# Tuning a helical minibinder against a Bacillales stress responsive protein

The starting design was a 77-residue minibinder whose three helices and C-terminal tail lay against a stress responsive protein from Bacillales.

Target sequence: MNTSNIKHMVVFKLHGGKNNANAEQFLKISEEELTTIPGVEQFEVLRQVSAKADYDYGFSMVFANQAAYEAYNNHPVHTQYVAERWMKEVSSFQEIDFQIFE

Starting binder: SYRERALRRLKETLDDAKENMEENGVDPDAEEYDPNENPIASPYLRLRDLYERAEKADPEEFRRTMEEVLDVLRSMV

Predicted starting complex, target first:
């Protein structure tokens, strides 16, 4: 990952937390739909393993630069996914975007 | 009308979210959204606030609120 790459991460909780009945399917569908968007690289579905955090799951992905990240945000597959999947099932989340410090 | 269709689509999204919440033991009415506090990013509460504003809006405010809905959809995940 070079200095212009953006590591886009989101940590989130589903309604009802780890007891959410739809969690496995939500994670599977999310990966399937979001990875069709051009510019999405190194997509990972993550499980929380820390007792110090209140978010149960995460996604991480890499964009080549800010322009690729903006194109992802504006892509119709992304907005459809948010409207039909994310808005329905996610109870809380936080987005965390990093670049290599140097 | 565009206004009626847009409000219907937002209401459907909110109703789907409420159904998911109820299936998972969550009361959709248990929390209040306050955009002026350090945000806990709740997609449902954010969208509910936008829907309520859009429902009351005059035509000019309605357009701005719907632009905000799109910005919200683009800004998450």
């Amino acid at each position: 990952m070079n200095t212009s790459n953006i590591k886009h991460m989101v940590v989130f909780k589903l309604h009802g937390g780890k007891n959410n009945a739809n969690a496995e399917q939500f994670l599977k569908i999310s990966e399937e739909e979001l990875t069709t968007i051009p510019g999405v690289e190194q997509f990972e579905v993550l499980r929380q393993v820390s007792a110090k955090a209140d978010y149960d799951y995460g996604f991480s992905m890499v964009f080549a630069n800010q322009a690729a990240y903006e194109a992802y945000n504006n892509h119709p597959v992304h907005t459809q996914y948010v409207a039909e999947r994310w808005m329905k099932e996610v109870s809380s989340f936080q987005e965390i975007d990093f670049q290599i410090f140097e | 009308s565009y206004r009626e269709r847009a409000l219907r689509r937002l209401k459907e999204t909110l109703d789907d979210a409420k159904e998911n919440m109820e299936e998972n033991g969550v009361d959709p009415d248990a929390e209040e959204y306050d955009p002026n506090e350090n945000p806990i990013a709740s997609p449902y509460l954010r969208l509910r606030d936008l829907y309520e504003r859009a429902e009351k809006a005059d035509p000019e405010e309605f357009r701005r609120t719907m632009e905000e809905v799109l910005d919200v959809l683009r800004s998450m995940v």

Binder helix 1 ran past target H15, K88 and E89, while helix 2 rested on a hydrophobic patch formed by target M87, V90 and F93. Helix 3 met the target's helical surface around N73, N74, V82 and A83, and the tail hydrogen-bonded through its backbone to target H8, Y72, H78 and E95.

All structures and effects here are model predictions, with no experiment behind them. Each variant was built on the best design so far, called the template.

## 1. M21E

Binder M21, in helix 1, leaned on target H15. The computed result for M21E was essentially unaltered binding. Glutamate still touched that histidine, suggesting that the contact did not require methionine. Other helix 1 contacts shifted without net benefit, and the starting design remained the template.

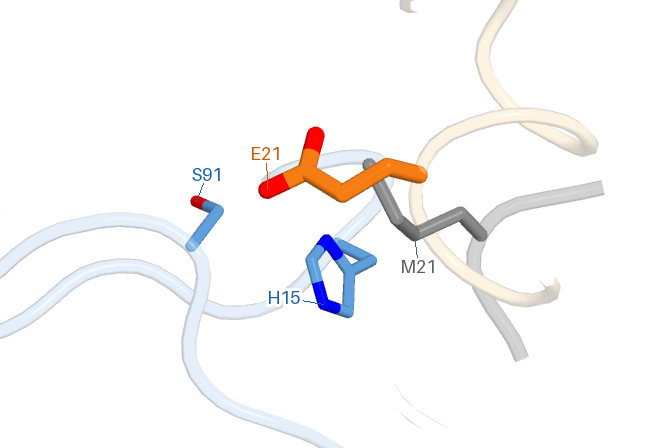
M21E beside target H15 and S91, with the old side chain in gray, the new one in orange and target residues in blue. These views use one predicted model apiece and draw its polar contacts as dashes; only those that persist from model to model count as bonds in the text.

## 2. R74K

Binder R74, in helix 3, lay against target N73 and N74. In our computational screen, R74K was predicted to strengthen binding. Lysine kept both contacts and added a hydrogen bond to target N74, although binder L73 lost touch with target M87. The shorter side chain probably placed its donor group better for the asparagine. R74K was carried forward.

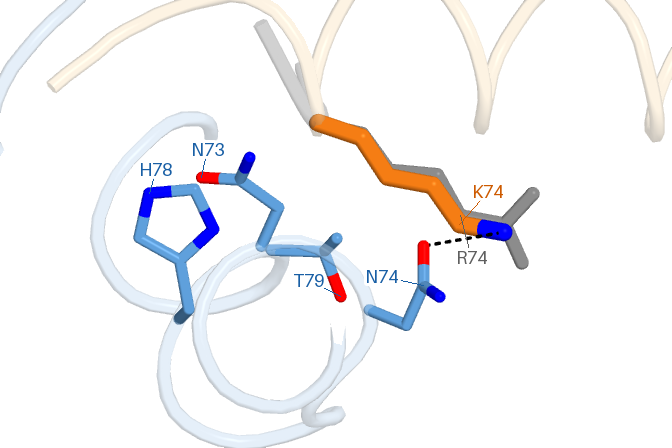
R74K with target N73, N74, H78 and T79.

## 3. D16G

Binder D16, in helix 1, contacted target K88. The D16G variant was predicted to bind better. Glycine only grazed that lysine, and binder N24 moved from target H15 to S91. An acid beside a lysine looks attractive, but the aspartate had formed no salt bridge, and removing it may have let the helix settle more comfortably. D16G joined the template.

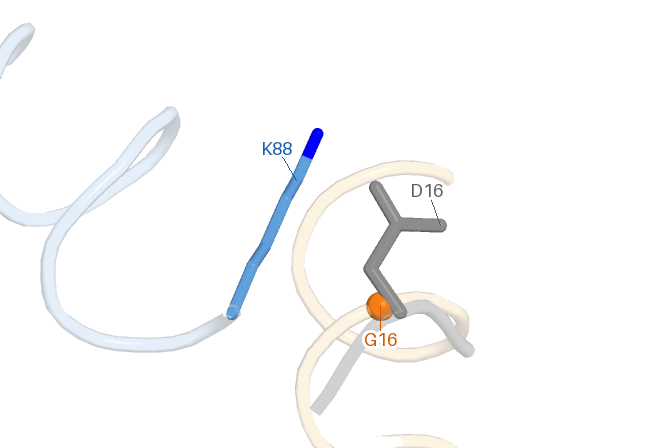
D16G next to target K88.

## 4. N20K

In the template, helix 1 residue N20 hydrogen-bonded to the backbone of target M87 and V90 and touched target K88 and E89. Modelled binding for N20K came out about the same. Lysine gave up those hydrogen bonds but formed a salt bridge with target E89 and lay against target H15 and K88. The charge pair plausibly offset the loss. The template kept asparagine.

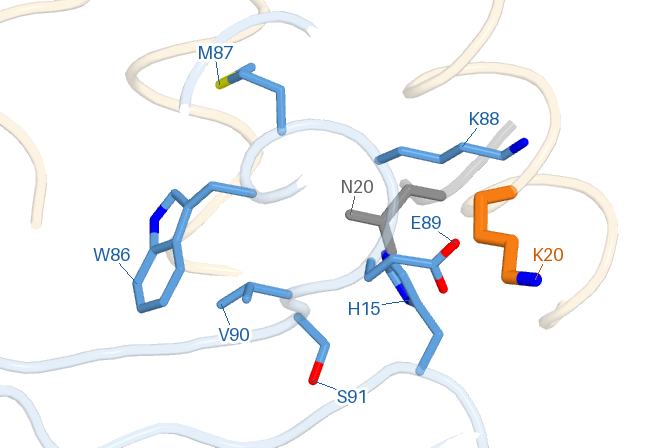
N20K with target H15 and the stretch from W86 to S91.

## 5. I40V

Binder I40, in helix 2, sat on target M87 and F93. The screen predicted that I40V would weaken binding. Valine reached the same residues, but binder N20 lost its hydrogen bond to the target M87 backbone. With one carbon fewer, valine probably filled the hydrophobic patch less snugly, and isoleucine stayed.

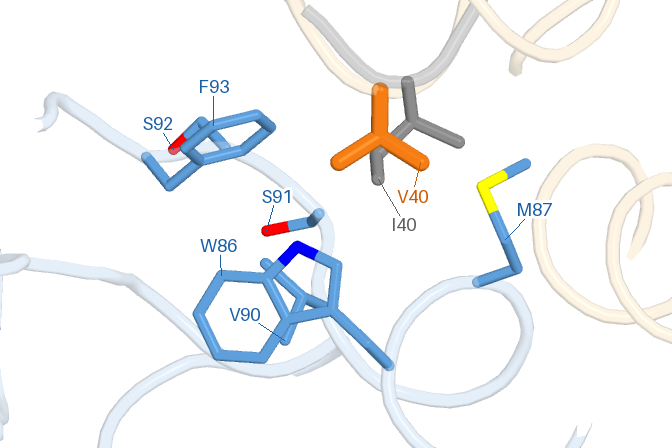
I40V among target residues including M87, V90 and F93.

## 6. N20H

This mutation replaced binder N20, the amide bonded to the backbone of target M87 and V90. The N20H variant was expected to bind worse. Histidine touched target H15 and K88 and bonded to the K88 backbone instead. Its ring apparently could not reproduce asparagine's geometry, and the mutation was dropped.

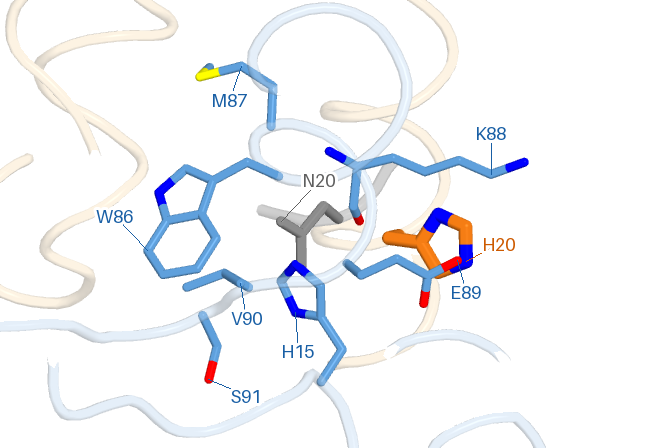
N20H near target H15, M87, K88 and V90.

## 7. V77I

The binder's terminal V77 touched target V82 and W86, while its backbone bonded to target H8, Y72 and E95. The calculation for V77I gave roughly unchanged binding. Isoleucine preserved the hydrogen bonds and nestled against target V10, F59, Y81 and W86. The wider reach brought no clear gain, perhaps because the backbone did most of the work here. Valine was retained.

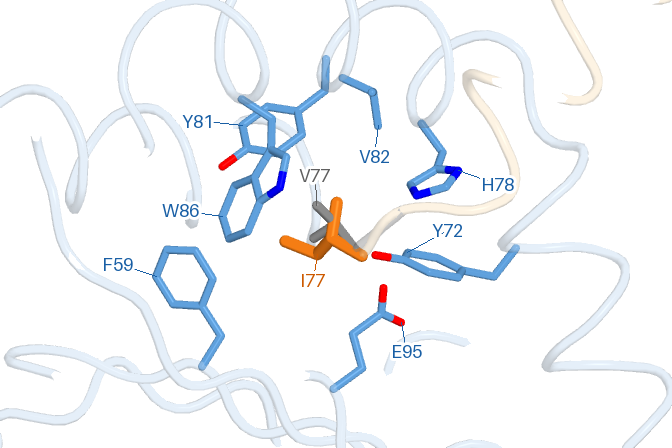
V77I surrounded by target F59, Y72, H78, Y81, V82, W86 and E95.

## 8. G16Y

Binder G16 made only glancing contact with target K88. In the screen, G16Y was predicted to weaken binding. Tyrosine lay on that lysine and hydrogen-bonded to target E89, but binder A17 lost contact with target M87, and binder N20 traded its bond to the target M87 backbone for one to K88. Bulk here seemed to unsettle the neighbors, so glycine remained.

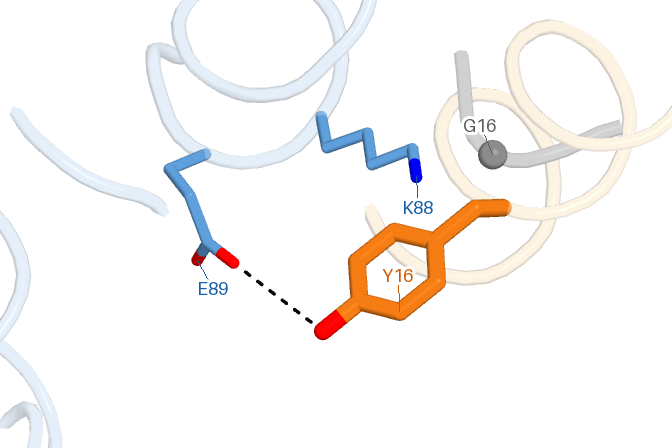
G16Y beside target K88 and E89.

## 9. P43A

Binder P43, in helix 2, rested on target M87. The P43A variant bound better in the model. Alanine kept that contact, and the only other change was that binder P39 left target S92, so the contacts did not explain the gain. Alanine may simply have suited the helix better than proline's rigid ring. P43A entered the template.

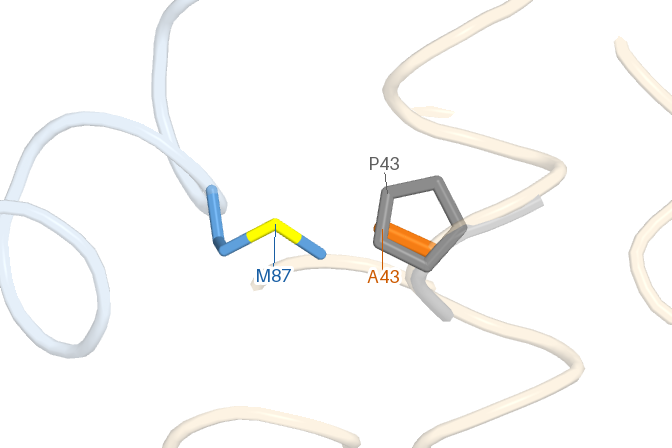
P43A against target M87.

## 10. K18R

Binder K18, in helix 1, had no consistent contact with the target. Computed binding for K18R was about level with the template. Arginine found no partner either, although distant binder V77 picked up target Y81. This fitted a conservative swap away from the interface, and it was not kept.

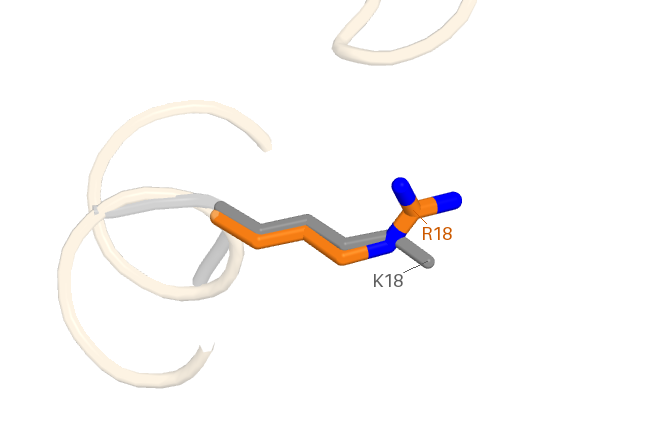
K18R, with no target residue near enough to be drawn.

## 11. N20D

Here binder N20, with its bonds to the backbone of target M87 and V90, became the similarly shaped aspartate. Our screen predicted that N20D would weaken binding greatly. Aspartate lost both bonds, along with the contacts to target K88 and E89, and touched only target H15. A carboxylate cannot donate hydrogen bonds to backbone carbonyls and was probably repelled by them. The template was unchanged.

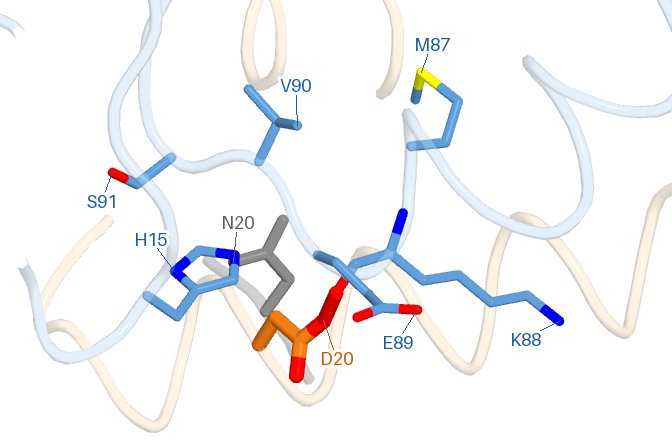
N20D with target H15 and residues M87 through S91.

## 12. Y44L

Binder Y44, in helix 2, only brushed target M87. The Y44L variant was predicted to bind far worse. Leucine's contact was just as marginal, yet binder N20 lost target E89 and its bond to the V90 backbone, and binder E23 lost its hydrogen bond to target H15. New contacts from binder N24 and K74 evidently did not compensate. Tyrosine, which was kept, may have helped hold helix 1 in position.

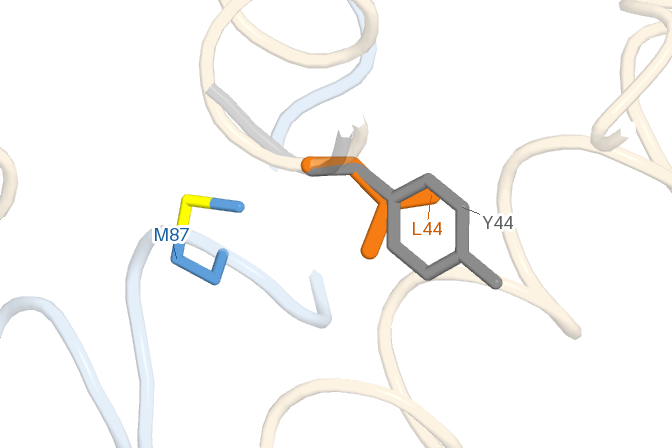
Y44L near target M87.

## 13. R9Y

Binder R9, early in helix 1, made no lasting target contact. For R9Y, the computation returned much the same binding. Tyrosine reached target A83 and E84 and hydrogen-bonded to the latter, while binder T13 lost its bond to the target A83 backbone. Gain and loss probably cancelled, and arginine stayed.

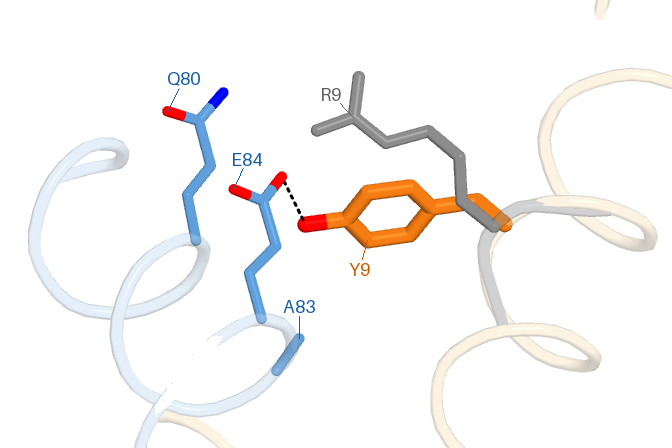
R9Y alongside target Q80, A83 and E84.

## 14. N20E

Glutamate next replaced binder N20, which bridged the backbone of target M87 and V90. In our screen, N20E was predicted to reduce binding. It touched target H15 and K88 but made neither hydrogen bond, and was set aside. The predicted penalty was smaller than aspartate's, possibly because the longer chain could carry its charge away from the carbonyls.

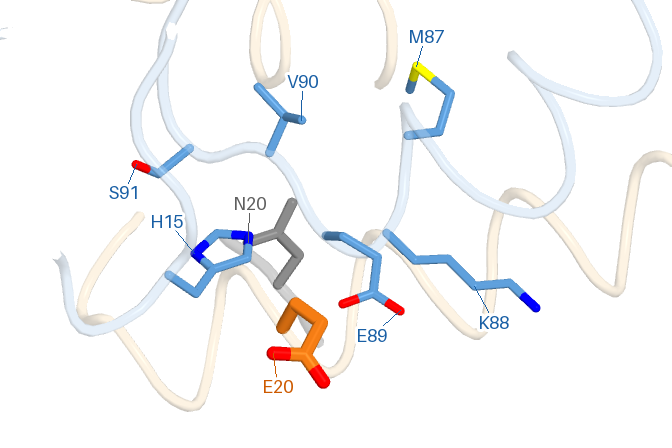
N20E near target H15, M87, K88, E89 and V90.

## 15. N20F

This variant put an aromatic ring where binder N20 bonded to the target backbone beside K88 and E89. The N20F variant was modelled as binding worse. Phenylalanine lay against target H15 and K88 with no hydrogen bond, suggesting that nonpolar contact could not replace the polar anchor. Asparagine was retained.

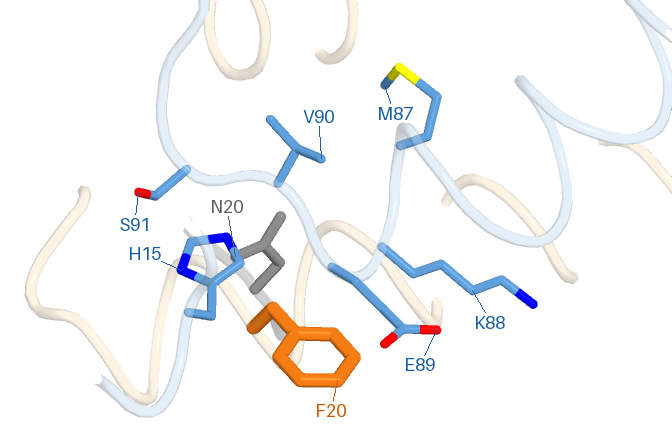
N20F with target H15 and the M87 to S91 segment.

## 16. A43L

Binder A43 sat against target M87. The computed effect of A43L was weaker binding. Leucine kept that contact and also reached target F93, so the contacts alone gave no reason for the drop. Its bulk may have crowded a spot that a methyl group fitted well, and alanine stayed.

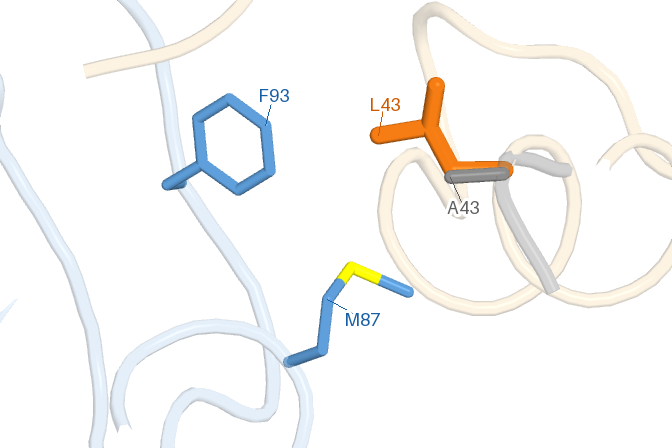
A43L beside target M87 and F93.

## The resulting design and what the target wants

The best design was D16G + P43A + R74K. It was predicted to bind far better than the start, with a confidently modelled interface.

Final binder: SYRERALRRLKETLDGAKENMEENGVDPDAEEYDPNENPIASAYLRLRDLYERAEKADPEEFRRTMEEVLDVLKSMV

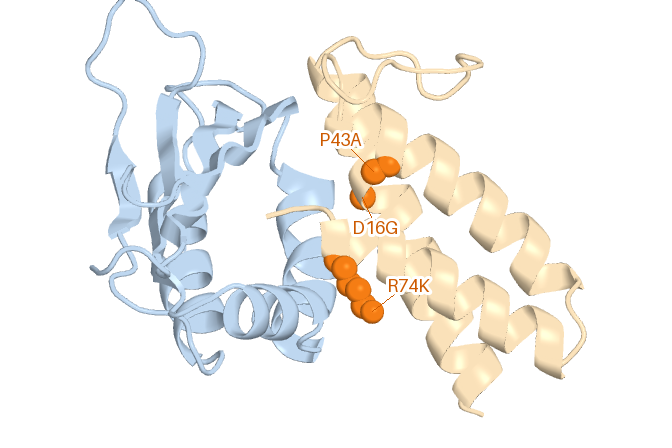
The whole final complex, with the target in pale blue, the binder in pale orange and side chains that differ from the start as orange spheres.

The predictions favor a binder that surrounds target M87 and F93 with well-fitted, mostly nonpolar side chains. Binder T13, A17, P39, I40, A43 and M76 supplied that cover, with isoleucine preferred to valine at 40 and alanine to proline or leucine at 43. Binder L73 extended the packing onto target T79, V82 and A83.

For polar anchors, they favor asparagine at binder position 20, bonding to the backbone of target M87 and V90, and lysine at 74, bonding to target N74. Binder E23 also bonded to target H15, and the tail's backbone held target H8, Y72 and E95 with either valine or isoleucine at 77.

The models argue against histidine, phenylalanine and acids at binder position 20, especially aspartate; of the replacements tried, only lysine held level. They also favor glycine over aspartate or tyrosine at 16, and keeping tyrosine at 44 despite its minimal direct contact. Enlarging a side chain to touch more of this target brought no predicted gain at binder positions 9, 16, 43 or 77.